# A helical minibinder against an Agrobacterium integrase

The binder covers a largely helical surface in the N-terminal half of the target, an integrase sequence from Agrobacterium. Hydrophobic side chains lie exposed there among arginines and lysines, and the 92-residue binder lays two long helices across them.

Target sequence: MGKIPKRDNVYYEGRLKRDNQAVYEDYKAGRYPTLHDALIASGLKKRRTRLNEMKNAWLKSSASERRDFIDWLKRSAGTVAPGVSRLAFNSDHHLEPWAKERIQKILTSRGIDARSIRDQIGMAAKDTSLESALRGSRILRQSVREKIEQWLASQP

Starting binder: SDKEEELRKLRKEERELSRELDELEREFTEFMNEIYRTDVRLTRAEGGGSDEEIREMREFVDNQIANFNREMEQERREMHEMFREMMEEVES

Computed backbone of the complex, before any changes:
């Protein structure tokens, strides 16, 4: 990697104005003794304000609202968005990874297998398409997809 | 001398801002751990809370803390470079 070029006050002042106008205004008003104080403070102040806003909202939240927020956070790690029924199947009709994982966890925790799900949703005993979809990319027919969505939505 | 006084002020400001970064990291960590504890409490009240579910939430929270700390490390590096440049200007 090459040497980082030096930056001058024009560059840093422009960055401050663009990135945090409130601190820029305070700097121009003389509230910060130097430009570098203002630049550092702009990042810290912005992050501290945002963190404080989140903490205040959390403190004022009900247990239900905190549950909703936590569910949203878990979905941000690649599962589902908070408070909206999540489609278990993508636009190509493949079972989503999150849905596969949840189904597997339910089966394991209850000591059952996919046959129990087939019975609950009314699939024929010989129809192994659910097992194939759980293991791979098997596409399920629309009626089965709808029943799996309903079954998942009814689980605790 | 005027140069020595200015350098001393710059070093003091650098230390103070470094402490502010440390405090922000600690406060974020504390907030994320509060969220974790609340999730465990609510999940167990709902009849869930398998070891795997708790571990997954712990892992998520730890990743968020690590990501935040990584961002703070980048800001700390930018801060030190900025102070280095200013001190070089004073000495020149």
């Amino acid at each position: 990697m090459g040497k980082i070029p030096k930056r001058d006050n024009v560059y840093y002042e422009g960055r401050l104005k663009r990135d945090n106008q409130a601190v820029y205004e305070d700097y121009k008003a003389g509230r910060y003794p130097t430009l570098h104080d203002a630049l550092i403070a702009s990042g810290l102040k912005k992050r501290r304000t945002r963190l404080n806003e989140m903490k205040n909202a959390w403190l004022k939240s009900s247990a239900s609202e905190r549950r909703d927020f936590i569910d949203w956070l878990k979905r941000s790690a690649g599962t589902v968005a908070p408070g909206v029924s999540r489609l278990a199947f993508n636009s190509d009709h493949h079972l989503e990874p999150w849905a596969k994982e949840r189904i597997q966890k339910i089966l394991t925790s209850r000591g059952i297998d996919a046959r129990s799900i087939r019975d609950q949703i009314g699939m024929a005993a010989k129809d192994t398409s659910l097992e194939s979809a759980l293991r791979g990319s098997r596409i399920l027919r629309q009626s089965v997809r709808e029943k799996i969505e309903q079954w998942l939505a009814s689980q605790p | 001398s005027d140069k020595e006084e200015e350098l001393r002020k710059l070093r003091k400001e650098e230390r103070e801002l470094s402490r502010e970064l440390d405090e922000l990291e600690r406060e974020f960590t504390e907030f994320m751990n509060e969220i974790y504890r609340t999730d465990v409490r609510l999940t167990r009240a709902e009849g869930g809370g398998s070891d795997e579910e708790i571990r997954e939430m712990r892992e998520f929270v730890d990743n968020q803390i690590a990501n935040f700390n990584r961002e703070m490390e980048q800001e700390r590096r930018e801060m030190h470079e900025m102070f280095r440049e200013m001190m070089e200007e004073v000495e020149s």

Every structure and every change in binding described here is computed, and none is measured. Each step makes one or two substitutions in the parent sequence, meaning the best design so far, and only an improvement is carried forward.

## The central patch and its charged rim

Step 1 is E27Q. Binder E27, on helix 1, forms a salt bridge with target R48. The E27Q form is predicted to grip the target less tightly. Q27 only grazes target R48, L51, N52 and K55, the binder shifts, and the end of helix 2 leaves target H36. Glutamine keeps the size of glutamate, so the missing charge is the likely cause.

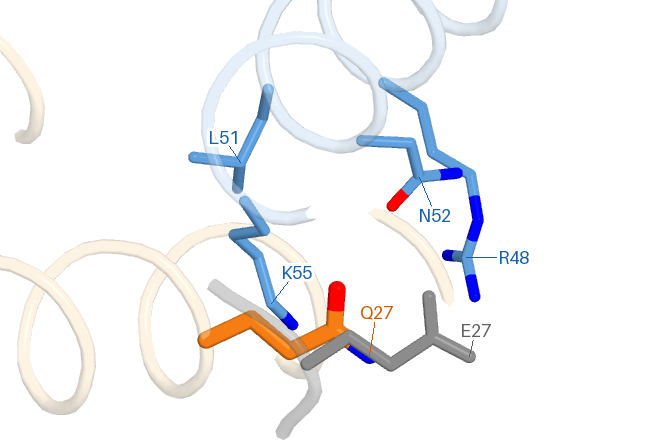
E27Q beside target R48, L51, N52 and K55, with the old side chain in gray, the new one in orange and target residues in blue. These views use one predicted model apiece and draw its polar contacts as dashes; the discussion ignores those that don't recur across predictions.

Step 2, F31E, replaces a ring that rests against target L51, M54, K55 and W58. Our calculations indicate that it strongly disfavors complex formation. The variant cannot be placed reliably on the target, so its contacts are unknown. Burying a carboxylate in this mostly nonpolar patch probably costs both packing and hydration.

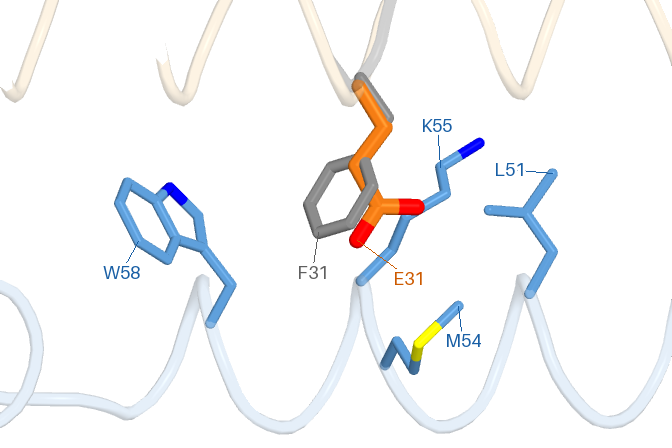
F31E laid onto the earlier design's pose, with target L51, M54, K55 and W58.

Step 3 is D39S. Binder D39 pairs with target R67 and K74 and lies against I70. The modelled interface is likely about as good as that of the parent sequence. S39 keeps the I70 contact, while the salt bridges disappear, as does the hydrogen bond from binder T43 to target R67. These polar links seem to contribute little on balance.

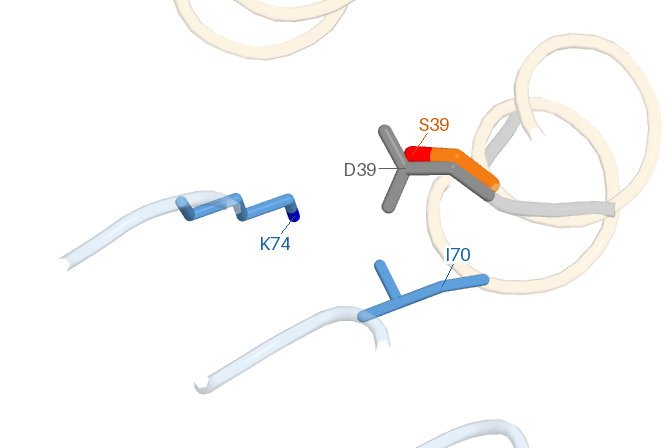
D39S with target I70 and K74, the old binder laid onto the new pose.

Step 4, E27R, reverses the charge that pairs with target R48. The prediction is a poorer binder than the parent sequence. R27 makes only glancing contact with target L51, N52 and K55, and the pose moves, taking binder L17 from target I40 to Y11. As with glutamine, the likely problem is the loss of an acid beside basic target residues.

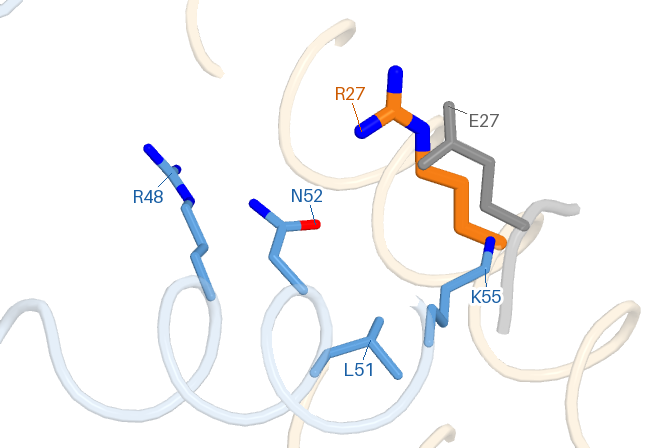
E27R with target R48, L51, N52 and K55.

Step 5 is E20F/E75W. Binder E20 brushes target L44 and R48, while E75 lies along target R47 and forms a salt bridge with it. This form is expected to hold the target less tightly. F20 packs against target L44 and R48, but W75 trades R47 for G43. The lost ion pair may outweigh the added packing, although neither substitution is tested alone.

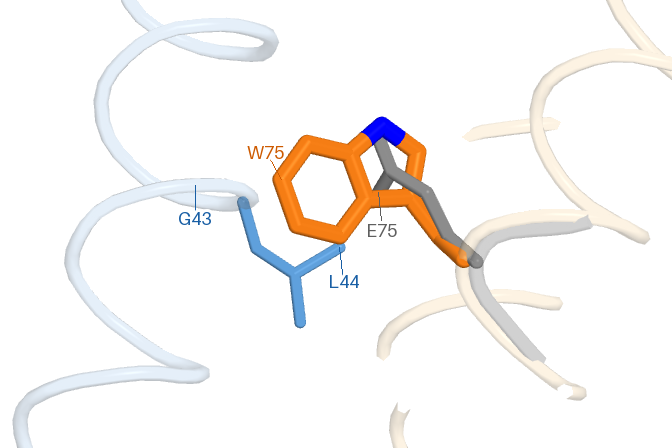
E75W with target G43 and L44, the old binder laid onto the new pose.

## Along the target helix from R67 to A77

Step 6, D39F/T43N, changes two partners of target R67: binder D39, which also contacts target I70 and K74, and the hydrogen-bonding T43. The calculations indicate that the pair disfavors complex formation. F39 leans on target I70 and K74, N43 finds no lasting partner, and the binder shifts. D39S gives up the same polar links without a penalty, which points to the bulk of F39, the new asparagine, or both.

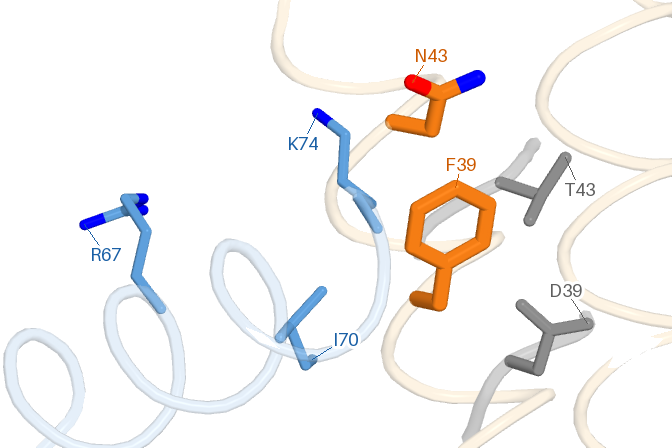
D39F/T43N with target R67, I70 and K74.

Step 7 is F60I, on helix 2, where binder F60 sits against target L73 and A77. The computed interface is likely better than that of the parent sequence, and F60I is carried forward. I60 keeps both contacts and adds target K74. Farther off, binder L17 gains target L44, and binder F83 moves from target H36 to I40. The smaller aliphatic side chain may let the helices fit together more comfortably.

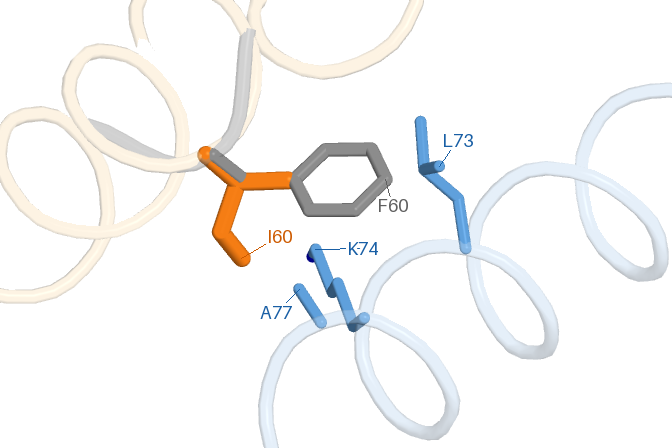
F60I with target L73, K74 and A77, the old binder laid onto the new pose.

## The helix 1 face and the margins

Step 8 is E13D/L24K. Binder E13 lies near the like charge of target D37, and binder L24 packs against target R47 and R48. The variant is predicted to be a far poorer binder than the parent sequence. In a shifted pose, D13 meets target R7 and K24 scarcely reaches R48. A lysine facing two arginines is a plausible cause, but a share for D13 cannot be excluded.

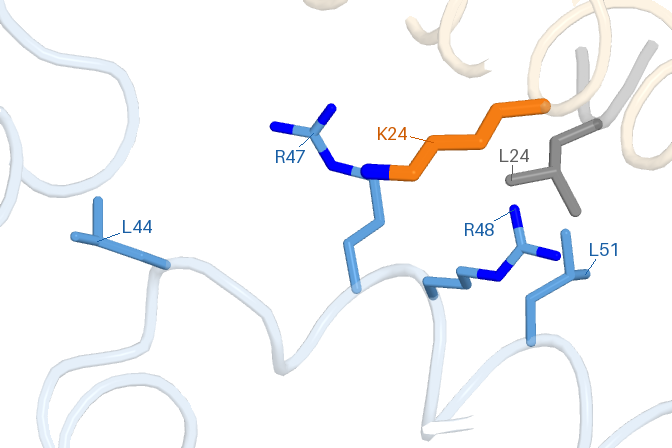
L24K with target L44, R47, R48 and L51.

Step 9, L42M, alters a side chain that rests on target R67. The L42M form is predicted to grip about as tightly, so L42 stays. M42 touches target A63 as well as R67, while binder T43 loses its hydrogen bond to R67. Either nonpolar side chain appears adequate here.

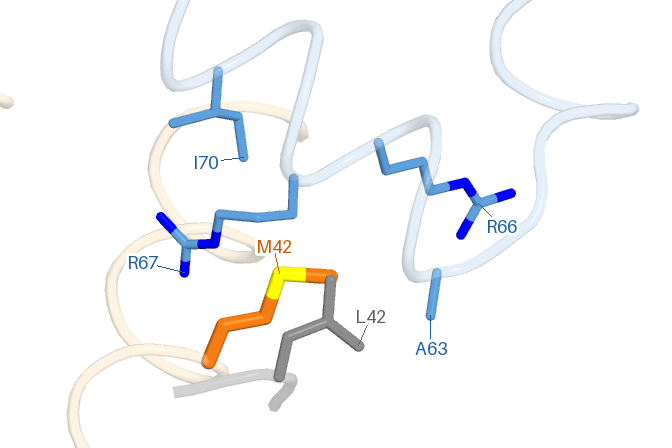
L42M with target A63, R66, R67 and I70.

Step 10 is N67A, at a helix 2 position with no persistent target contact. Our calculations indicate that it is neutral toward complex formation, and it is not kept. Binder A67 does not engage the target either. The contacts of binder L17 with target L44 and binder F83 with target I40 lapse, which suggests that neither is essential to the gain from F60I.

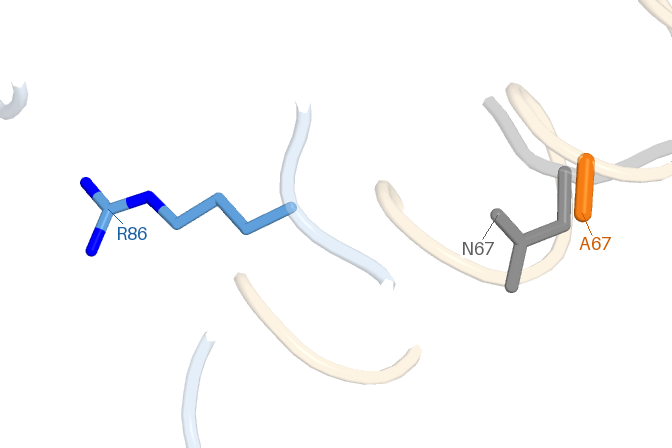
Binder substitution N67A with target R86.

Step 11, E85G, removes a side chain that hydrogen bonds to target Y12. The modelled interface is likely equal to that of the parent sequence, which retains E85. G85 has no stable contact with the target. A hydrogen bond so near the end of the binder is probably worth little against competing water.

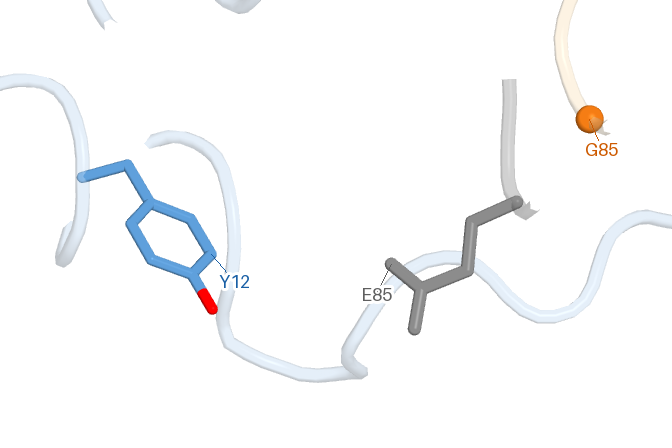
E85G with target Y12.

## The two ends of the interface

Step 12 is L17T. Binder L17 lies against target I40 and L44. The prediction is a better binder than the parent sequence, and L17T joins F60I. The binder settles differently, with T17 on target Y11 and Y12, binder M79 and M82 also on Y11, and binder F31 gaining target L51. Binder E20 and L21 leave target L44, and binder E13 escapes the like charge of target D37. A smaller residue at 17 seems to favor this seating. Reaching Y11 is evidently not sufficient, since the variants of steps 4 and 8 also do so.

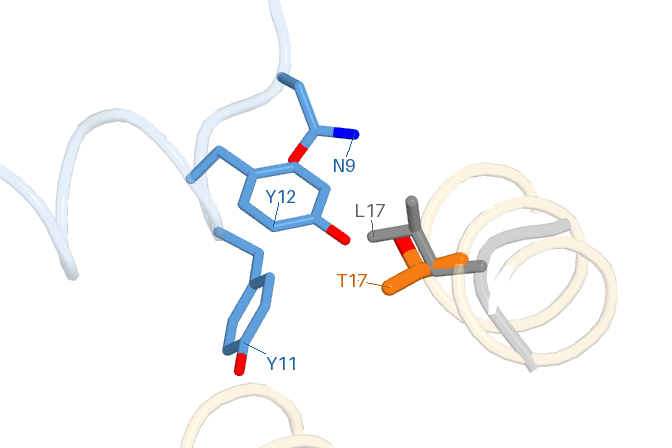
L17T with target N9, Y11 and Y12, the old binder laid onto the new pose.

Step 13, E52Q/E53T, neutralizes two acids early in binder helix 2, neither in regular contact with the target. This form is expected to grip just as tightly, and the parent sequence is unchanged. Binder Q52 remains free and T53 only skims target K74, so these charges probably matter little to the interface.

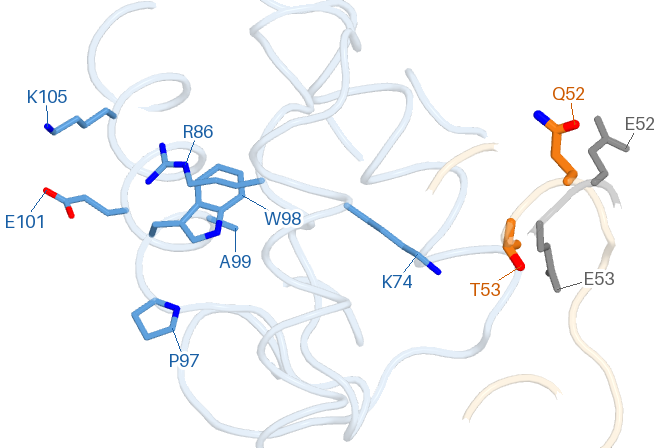
E52Q/E53T with target residues including K74, R86, W98, E101 and K105.

## Beside target R47 and R48

Step 14 is L24I. In the current parent sequence, binder L24 contacts target R47, R48 and L51. The calculations indicate that L24I disfavors complex formation. I24 retains only R48, and binder F31 loses target L51, although binder M72 gains target R47. Isoleucine branches next to the backbone, and that shape may fit this spot less well.

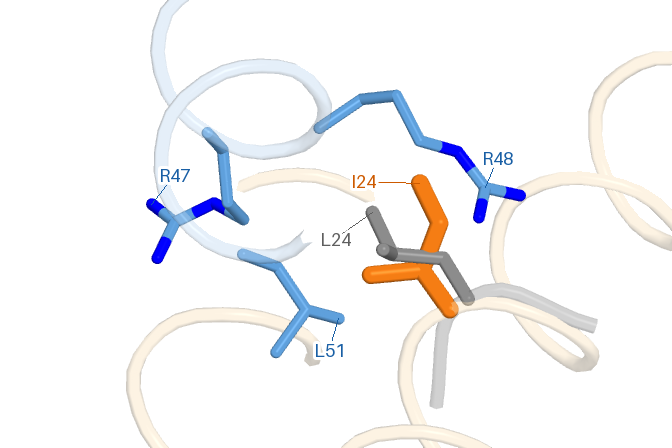
L24I with target R47, R48 and L51.

Step 15, L24M, replaces the same leucine against target R47, R48 and L51. The computed interface is likely level with that of the parent sequence, so L24 remains. M24 holds R47 and R48, and binder F31 and M72 change just as they do with isoleucine. The difference therefore probably lies at position 24 itself, where methionine, like leucine, is unbranched at the beta carbon.

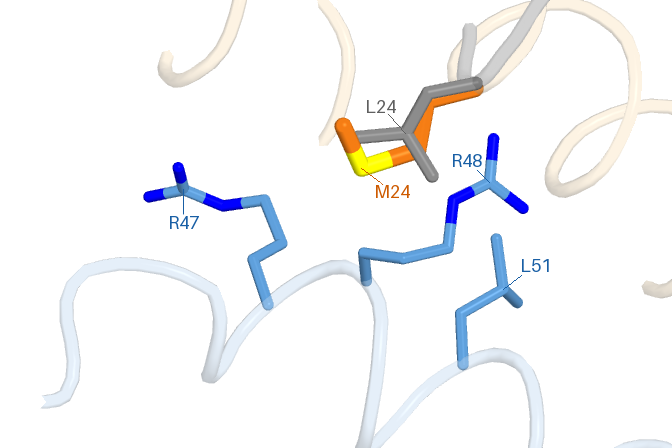
L24M with target R47, R48 and L51.

## From the target's N-terminal segment to K55

Step 16 is E13S/T17P. Binder E13 now touches target V10 and hydrogen bonds to its backbone, while T17 sits on target Y11 and Y12. The variant is predicted to bind better than the parent sequence, and both substitutions are kept. As the pose adjusts, S13 stays against V10, makes a backbone hydrogen bond with target N9 and bonds to the backbone of Y11. P17 lies on both tyrosines, and binder M72 and M82 gain target R47 and R18 respectively. A short hydroxyl side chain suits a close approach to backbone, and proline packs well against aromatic rings. Either or both could explain the gain.

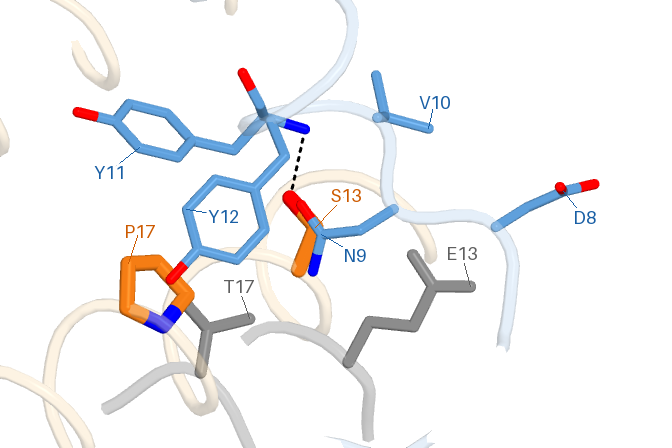
E13S/T17P with target D8, N9, V10, Y11 and Y12.

Step 17 makes E27Q in the new parent sequence, where binder E27 forms salt bridges with target R48 and K55. The E27Q form is predicted to grip less tightly. Q27 barely reaches target L51, N52 and K55, and a new contact between binder E20 and target Y12 does not compensate. The same result in two backgrounds supports a need for negative charge here.

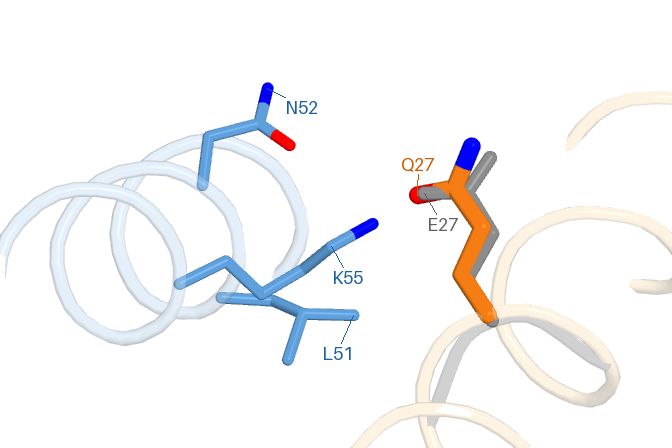
E27Q with target L51, N52 and K55, the old binder laid onto the new pose.

Step 18, P17W, replaces the proline lying on target Y11 and Y12. Our calculations indicate that it strongly disfavors complex formation. W17 packs against target I40 and L44 instead, and the binder moves, losing the hydrogen bonds of its S13 to target N9 and Y11 and the contact of its M79 with Y11. Tryptophan is probably too large for the seating that threonine and proline allow.

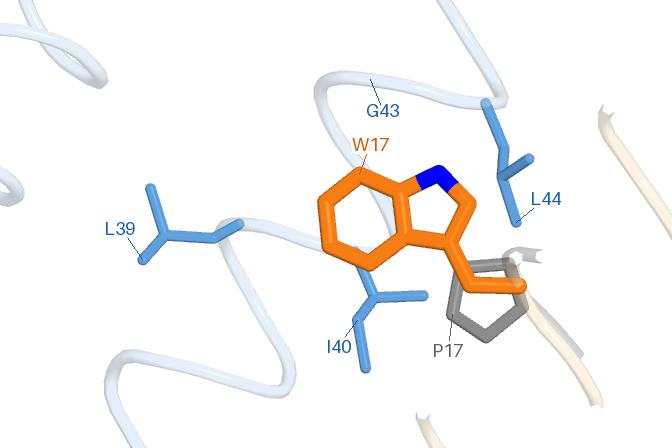
P17W with target L39, I40, G43 and L44, the old binder laid onto the new pose.

## The interface as a whole

The best design is that of step 16, carrying E13S/L17P/F60I relative to the start. It is predicted to bind far better than the starting binder, and its interface is modelled with confidence.

Final binder: SDKEEELRKLRKSEREPSRELDELEREFTEFMNEIYRTDVRLTRAEGGGSDEEIREMREIVDNQIANFNREMEQERREMHEMFREMMEEVES

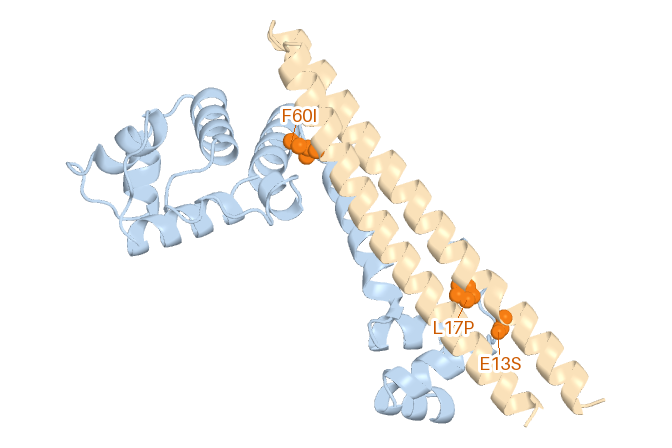
The final complex, with the target in pale blue, the binder in pale orange and the side chains that differ from the start as orange spheres.

At the center, the predictions favor a nonpolar core bordered by acids. Binder F31 covers target M54, K55 and W58, and binder I35 and T38 cover target W58 and I70. Binder E27, paired with target R48 and K55, is the best-supported charge. Binder E20 also pairs with target R48, and binder E71 and E75 with target R47, though none is tested alone. Binder position 24 does best with leucine or methionine.

Toward the ends, the predictions favor compact side chains: isoleucine over phenylalanine at binder position 60, against target K74 and A77, and serine at 13 together with proline at 17, against target N9 to Y12. Binder M79, M82 and M86 add packing around target Y11. Binder positions 42, 52, 53, 67 and 85 tolerate the substitutions tried, and 39 tolerates serine.

The predictions argue against an acid at binder position 31, a neutral or positive replacement at 27, isoleucine at 24 and a bulky ring at 17. Lysine at 24 and aromatics at 20, 39 or 75 are also suspect, although each appears only within a double substitution.